The target is a DUF86 domain-containing protein from unclassified Elusimicrobiota.

Target sequence: MLDRERILAKSGELERYLKELDEVFPANIEEYKKIEKKRSCERILQLIIECLIDIAKLFVKNLRLGIPSGENDLLKKLSEAKVLSASSAAALQSMRGFRNILIHDYADVDDALVFKYVMENSGDFDKIRREFLEFLKNGK

Starting nanobody: EVQLVESGGGLVQAGGSLRLFCAASGFTIDDDDLAWLRQAPGKRREWVALINNIEQKLHADSVKDRFTISRDNAKNTVSLQMNSLKPEDTAIYFCARIDDQNNELWGQGTQVTVSS

Predicted complex (target, then binder):
């Protein structure tokens, strides 16, 4: 039922983005404000969050949890099915909102908001990845 | 007739407070992300605050601890409580909705002017 190969491939893709973020993301906001760092980090963050949402979509489809009306409903279905812990589902929902701020064409984003968000929340990217993989290992 | 309508703007002295309201009509906001943005004269529009459907909030660092976004799904409204206002908060404030499919809807904006 679960497409293990596709989920694992997406998890590998996510791992690469996480390593790229670790290599690029600076330790202080002054370095982050440099345009090259800012643009690189914003792009990598977008890719990480989109990859997490893509994995979530694979689980909803493979577990036949119904057709979600949108991304918030998608995350609700995963929490109800216990694919993610309640805290991890809530974190991913916060990340969806954050991604929307990053990709908005008509508005600037506050540099300090982005920097602090990563400093405070980056541990959740890998935690969610591990919960997906743990479910894959144990679920059928 | 799907729309967002802002209200509560006006002129206020520095250090004062205002509360902005945004009423949604033609749809319910229950599953949506809601946001406030602003545009000062001659400046690009910027994000001020976002609240998702489970009431998690993000605020721009420049307004953190002074502004608070809130939603009232029963009244189909989103609001922005603005405290300790500064002249640099002078702008047109826009309400926005991002639905569960990432489609955006914008209000017409309400003017906030903070005098020194």
């Amino acid at each position: 039922m679960l497409d293990r190969e596709r989920i694992l491939a997406k998890s590998g893709e996510l791992e690469r983005y996480l390593k790229e973020l670790d290599e690029v993301f600076p330790a202080n906001i002054e370095e982050y404000k440099k345009i090259e760092k800012k643009r690189s980090c914003e792009r990598i963050l977008q890719l990480i969050i989109e990859c997490l949402i893509d994995i979530a979509k694979l689980f909803v489809k493979n577990l036949r949890l119904g057709i979600p009306s949108g991304e918030n409903d998608l995350l609700k279905k995963l929490s109800e099915a216990k694919v993610l812990s309640a805290s991890s589902a809530a974190a991913l929902q916060s990340m969806r909102g954050f991604r929307n701020i990053l990709i908005h064409d008509y508005a600037d984003v506050d540099d300090a908001l982005v920097f602090k968000y990563v400093m405070e929340n980056s541990g959740d990217f890998d935690k969610i990845r591990r919960e997906f993989l743990e479910f894959l290992k144990n679920g059928k | 007739e799907v729309q967002l309508v802002e209200s509560g703007g006006g002129l206020v002295q520095a250090g004062g407070s205002l509360r902005l309201f945004c009423a949604a009509s033609g749809f319910t906001i229950d599953d949506d992300d809601l946001a406030w943005l602003r545009q000062a004269p001659g400046k690009r529009r910027e994000w001020v605050a976002l609240i998702n459907n489970i009431e998690q909030k993000l605020h721009a660092d420049s307004v953190k601890d002074r502004f608070t976004i809130s939603r009232d799904n029963a009244k189909n409204t989103v609001s922005l409580q603005m405290n300790s206002l500064k002249p640099e908060d002078t702008a047109i404030y826009f309400c926005a909705r991002i639905d569960d499919q990432n489609n955006e809807l914008w209000g017409q904006g309400t003017q906030v002017t903070v005098s020194s």

All structures, and all verdicts on how a change affects binding, are computed rather than measured.

## Step 1: positions 53 and 56

Changing the binder's asparagine 53 to serine and glutamine 56 to phenylalanine, both in CDR2, is predicted to impair binding severely. Originally, Asn53 hydrogen-bonds to target Gln93, and Gln56 to the target backbone at Ala90 and Ser94. The variant cannot be placed reliably. Serine is shorter and the phenylalanine ring cannot form those bonds, so either change could be responsible.

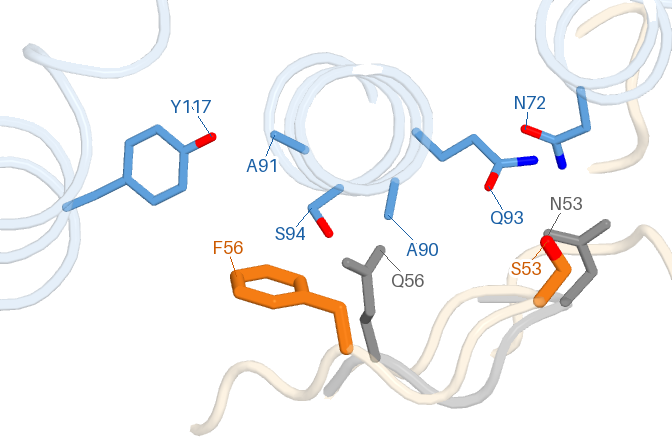
Asparagine 53 to serine and glutamine 56 to phenylalanine, with old side chains gray, new ones orange and target residues, including Asn72, Gln93 and Ser94, blue. In every panel, a dashed line is a polar contact in that particular model; the description keeps to bonds found in a majority of the models.

## Step 2: positions 54 and 102

With isoleucine 54 to tryptophan in CDR2 and asparagine 102 to isoleucine in CDR3, the modelled interaction gets weaker. Trp54 adds contacts with target Leu75, Lys76 and Ala89, but Ile102 gives up hydrogen bonds to target Glu71 and Arg96. The polar losses may outweigh the extra packing, though neither change is isolated.

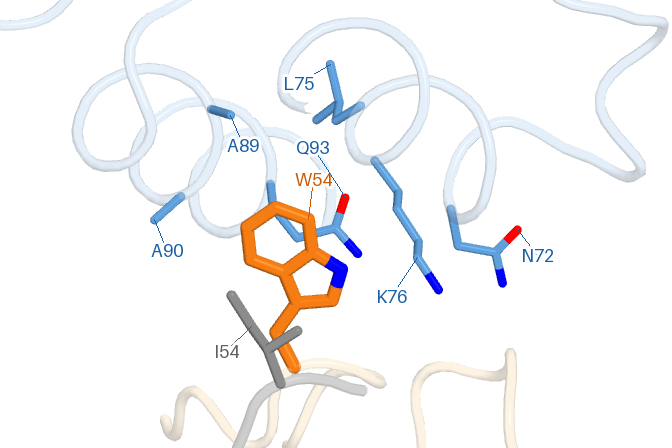
Isoleucine 54 to tryptophan, near target Leu75, Lys76, Ala89, Ala90 and Gln93.

## Step 3: position 54

Isoleucine 54 to valine, alone, is predicted to be damaging. One carbon smaller, valine still touches target Gln93 but no longer reaches Ala90. The backbone hydrogen bond from binder Asp99 to target Arg96 also disappears, and both losses may contribute.

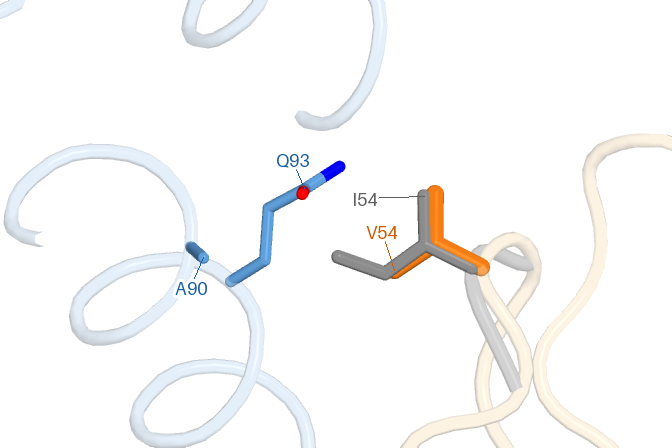
Isoleucine 54 to valine, beside target Ala90 and Gln93.

## Step 4: positions 58 and 100

Leucine 58 to phenylalanine in CDR2, paired with aspartate 100 to asparagine in CDR3, makes the modelled interaction much weaker. Phe58 retains leucine's contacts with target Phe98, Ile101 and Tyr117. Binder Asp100 hydrogen-bonds to the target backbone from Gly70 to Asp73, and asparagine loses most of that network. A helix begins there, and its exposed backbone NH groups suit a carboxylate, making position 100 the likelier cause.

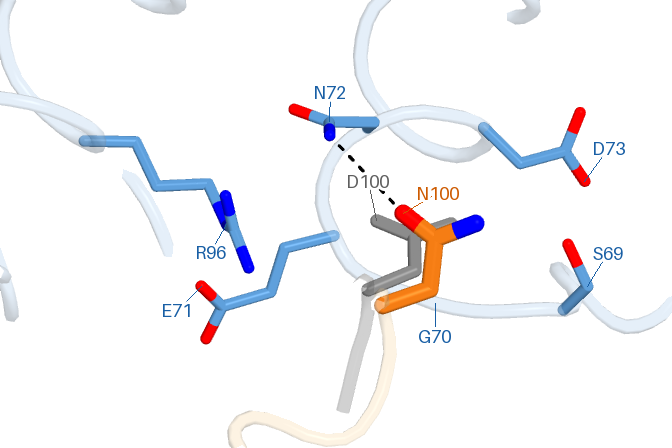
Aspartate 100 to asparagine, with target Ser69 through Asp73 and Arg96.

## Step 5: position 98

In CDR3, isoleucine 98 to arginine is predicted to be highly damaging. Isoleucine only grazes target Asn100, whereas arginine rests against it. However, binder framework residue Trp47 loses its hydrogen bonds to target Ile101 and Asp108, suggesting that the long, charged side chain disturbs how the nanobody sits.

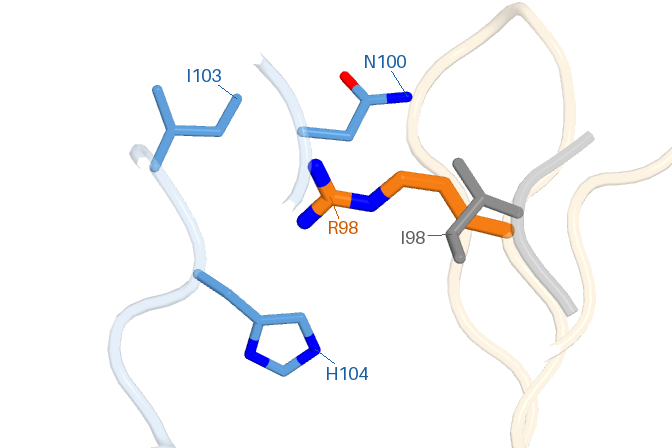
Isoleucine 98 to arginine, near target Asn100, Ile103 and His104.

## Step 6: position 53

Changing asparagine 53 to aspartate weakens the modelled interaction. The residue still touches target Asn72 and hydrogen-bonds to Gln93, so its own contacts do not explain the result. The added charge may act indirectly, since CDR3 loses hydrogen bonds to target Glu71 and Arg96.

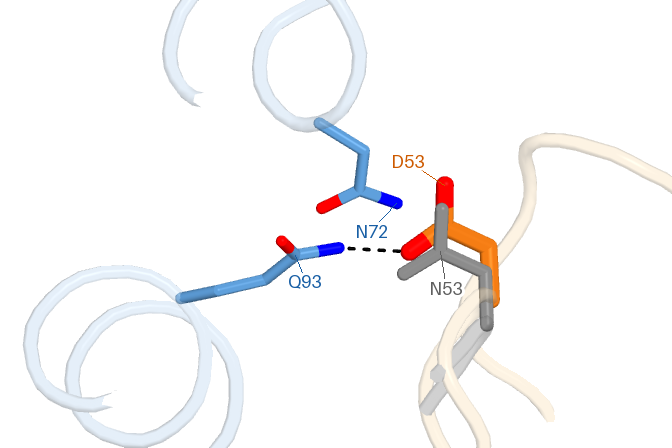
Asparagine 53 to aspartate, beside target Asn72 and Gln93.

## Step 7: position 50

Leucine 50 to tyrosine, in CDR2, is predicted to improve binding. Leucine touches only target Ile101. Tyrosine also covers target Gly97 and Asn100 and hydrogen-bonds to the latter, while binder Asp33 gains a bond to target Asn72. Glycine's lack of a side chain probably leaves room on the helix for a ring with a polar tip. This is the first change carried into the working design.

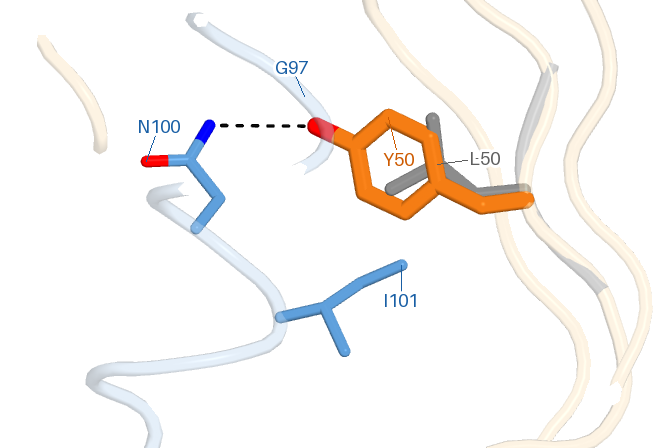
Leucine 50 to tyrosine, with target Gly97, Asn100 and Ile101.

## Step 8: positions 31 and 53

Together, aspartate 31 to arginine in CDR1 and asparagine 53 to tryptophan make the modelled interaction stronger. Trp53 keeps asparagine's contacts, adds a hydrogen bond to target Asn72 and reaches target Lys76. Arg31 preserves a backbone bond to Asn72 and also lies against Lys76, despite their shared positive charge. The broad indole ring plausibly helps, but the credit cannot be divided. Both changes join Tyr50 in the working design.

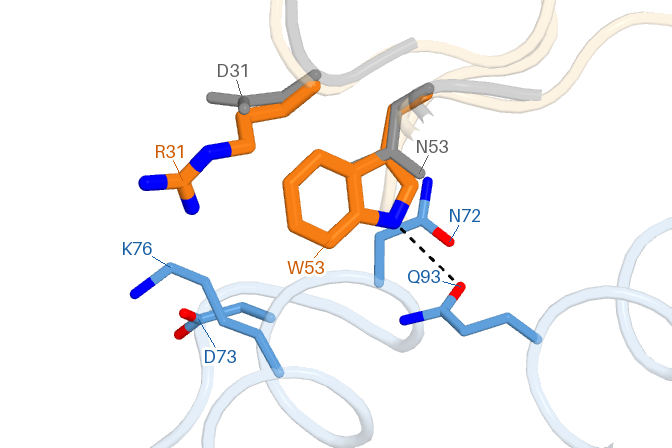
Aspartate 31 to arginine and asparagine 53 to tryptophan, near target Asn72, Asp73, Lys76 and Gln93.

## Step 9: position 100

Aspartate 100 to serine is predicted to impair binding. The backbone-to-backbone bond with target Glu71 survives, but the side-chain bonds to target Ser69 and the backbone of Gly70 through Asp73 vanish. A short, neutral hydroxyl apparently cannot cap this helix end as the carboxylate does.

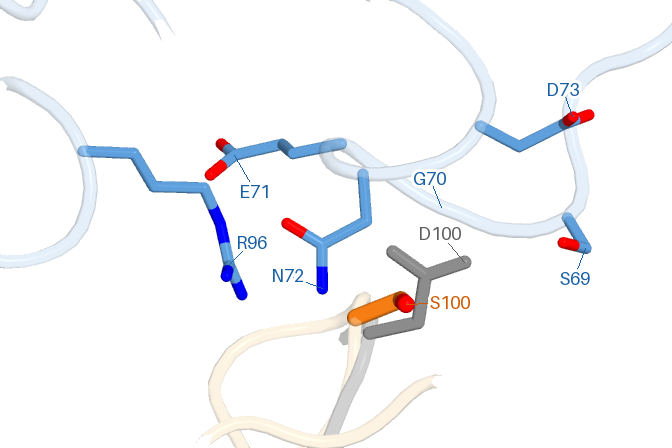
Aspartate 100 to serine, with target Ser69 through Asp73 and Arg96.

## Step 10: position 55

Glutamate 55 to glycine, in CDR2, is predicted to be tolerated, with binding about unchanged. Neither residue has a lasting contact with the target, which probably explains the indifference. The working design keeps Glu55.

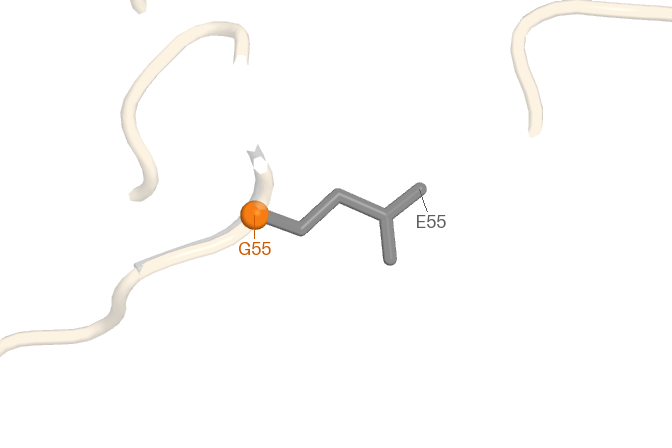
Glutamate 55 to glycine, with no target residue near enough to show.

## Step 11: positions 98 and 100

Combining isoleucine 98 to leucine with aspartate 100 to histidine is predicted to be very damaging. No dependable placement of the variant emerges, so its contacts are unknown. Replacing the helix-capping carboxylate with a bulkier ring is a plausible cause, although Leu98 may contribute.

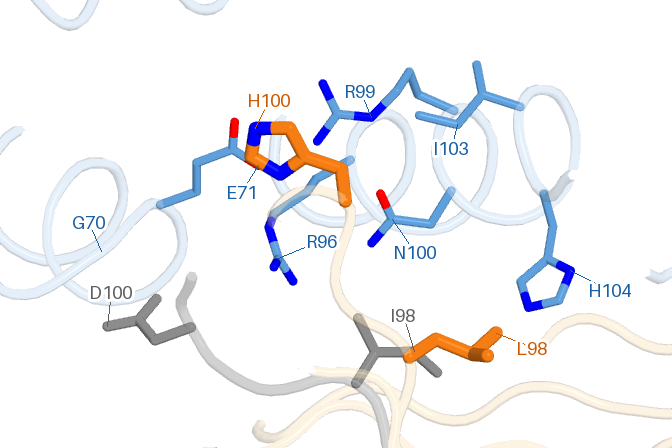
Isoleucine 98 to leucine and aspartate 100 to histidine, overlaid on the working design's pose near target Gly70, Glu71, Arg96 and Asn100.

## Step 12: position 102

After asparagine 102 to tyrosine, the modelled interaction gets much weaker. Asparagine bridges target Glu71 and Arg96 with hydrogen bonds, whereas tyrosine lies against target Ile103 instead. Binder Tyr50 also loses its bond to target Asn100. As step 2 suggested, this charged pair seems to suit a compact polar partner.

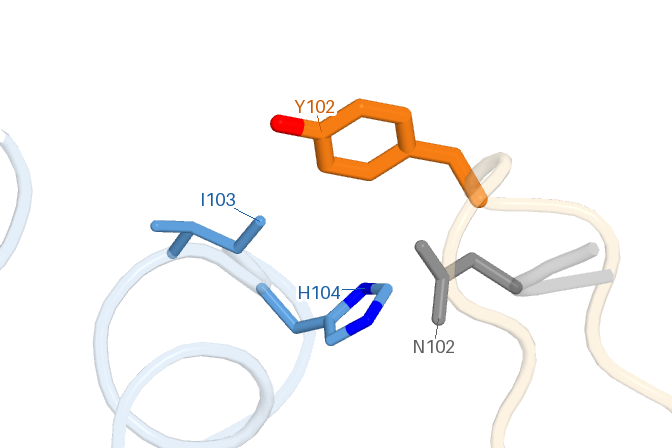
Asparagine 102 to tyrosine near target Ile103 and His104, with the previous binder overlaid on the new pose.

## Step 13: position 33

Aspartate 33 to leucine, in CDR1, is predicted to impair binding greatly. The salt bridge to target Arg96 and hydrogen bond to Asn72 give way to contacts with target Gln93 and Ser94. Binder Trp47 also loses touch with target His104. Leucine cannot pair with the arginine's charge, and the nanobody appears to shift without that anchor.

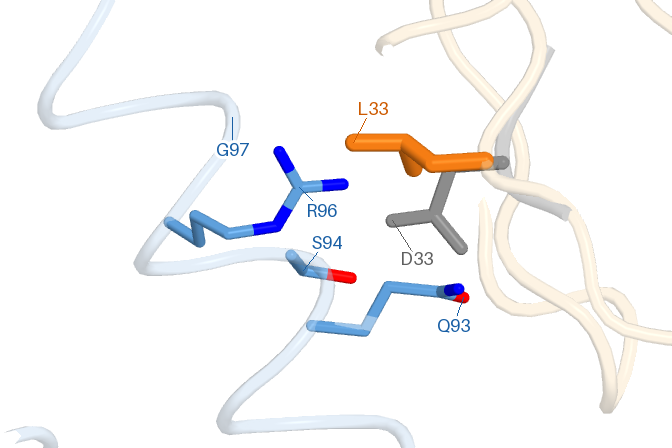
Aspartate 33 to leucine near target Gln93, Ser94 and Arg96, with the previous binder overlaid on the new pose.

## Step 14: positions 50 and 100

Tyrosine 50 to histidine plus aspartate 100 to phenylalanine leaves the modelled interaction far weaker. The variant's position is too uncertain for its contacts to be read. Histidine may fall short of target Asn100, and phenylalanine cannot cap the helix, but their effects are not separable.

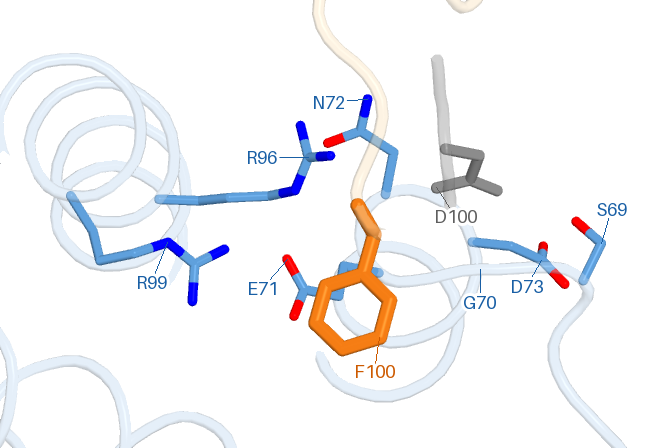
Aspartate 100 to phenylalanine, overlaid on the working design's pose near target Ser69 through Asp73, Arg96 and Arg99.

## Step 15: positions 32 and 54

Aspartate 32 to threonine in CDR1, with isoleucine 54 to aspartate, is predicted to be severely damaging. Asp32 only brushes target Asn72, and Thr32 has no consistent partner. Asp54 trades packing against target Gln93 for a hydrogen bond to it and a salt bridge to target Lys76, while binder Arg31 loses its contacts with Asn72 and Lys76. The new charge pair may come at the expense of CDR1's fit.

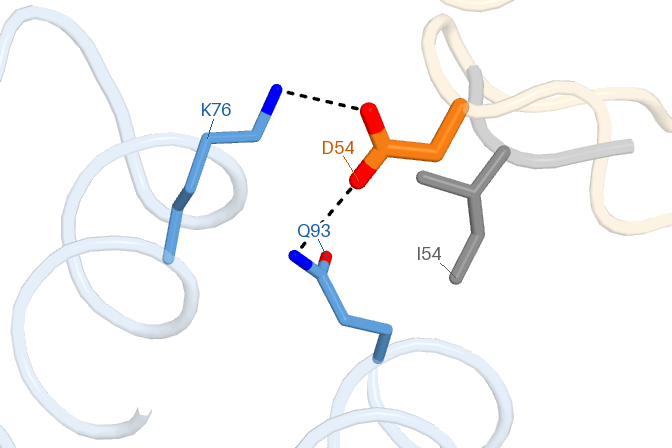
Isoleucine 54 to aspartate, beside target Lys76 and Gln93.

## Step 16: position 58

Leucine 58 to tyrosine gives a weaker modelled interaction. Tyrosine keeps the contacts with target Phe98, Ile101 and Tyr117 and adds hydrogen bonds to target Ser94. Elsewhere, binder Arg31 and Asp61 stop packing against target Lys76 and Lys116, respectively. Accommodating the rigid ring may cost more than the new bonds return.

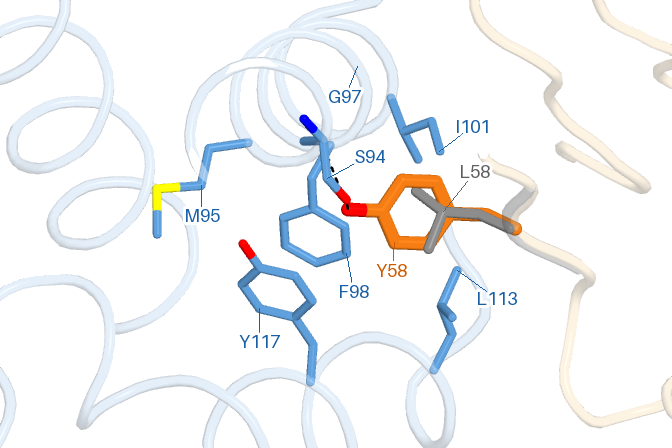
Leucine 58 to tyrosine, among target Ser94, Phe98, Ile101 and Tyr117.

## Step 17: position 58 again

With leucine 58 to methionine, predicted binding stays about the same. Methionine covers the same patch of target Phe98, Ile101 and Tyr117 and also touches Gly97. A flexible, nonpolar side chain of similar size seems to serve equally well. The working design keeps Leu58.

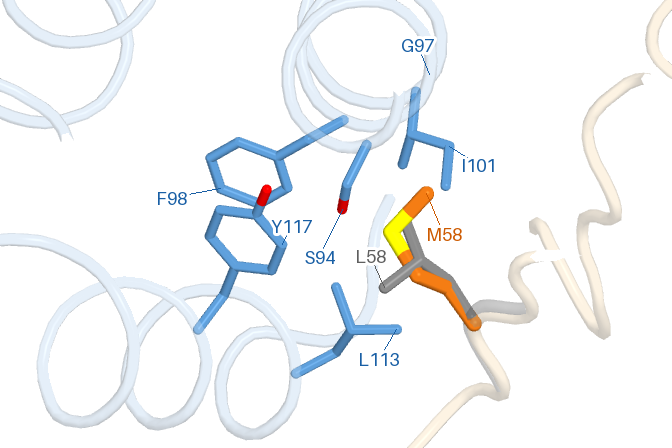
Leucine 58 to methionine, among target Gly97, Phe98, Ile101 and Tyr117.

## The resulting design

The best design is the one from step 8, carrying aspartate 31 to arginine, leucine 50 to tyrosine and asparagine 53 to tryptophan. Its modelled interaction is far stronger than the starting nanobody's, and its interface is predicted with confidence.

Final sequence: EVQLVESGGGLVQAGGSLRLFCAASGFTIDRDDLAWLRQAPGKRREWVAYINWIEQKLHADSVKDRFTISRDNAKNTVSLQMNSLKPEDTAIYFCARIDDQNNELWGQGTQVTVSS

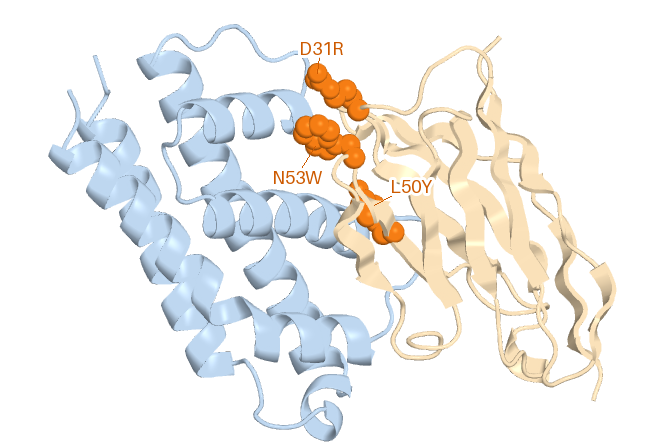
The final complex, with the target pale blue, the binder pale orange and side chains that differ from the start as orange spheres.

## What this target wants from a binder

The predictions favor three compact polar anchors on the binder. Asp100 caps the target helix beginning at Glu71, Asp33 pairs with target Arg96, and Asn102 bridges target Glu71 and Arg96. Every variant replacing one of them fares worse, including a single change at each position.

In CDR2, they favor aromatic residues that both pack and hydrogen-bond: Tyr50 over target Gly97, Asn100 and Ile101, and Trp53, tested only alongside Arg31, against target Asn72, Lys76 and Gln93. Isoleucine is the best residue tried at binder position 54, and leucine or methionine suits the hydrophobic patch facing position 58. Position 55 tolerates glycine. The binder's framework also contributes, with Arg44, Arg45 and Trp47 holding the target loop around Asp108 and Asp61 pairing with target Lys116, though no step changes these residues.

The predictions argue against arginine at binder position 98, aspartate at 53, valine at 54 and tyrosine at 58. Several variants gain a local contact yet fare worse as contacts elsewhere fall away, so the favored route is to add packing and hydrogen bonds while leaving the polar anchors and framework seated.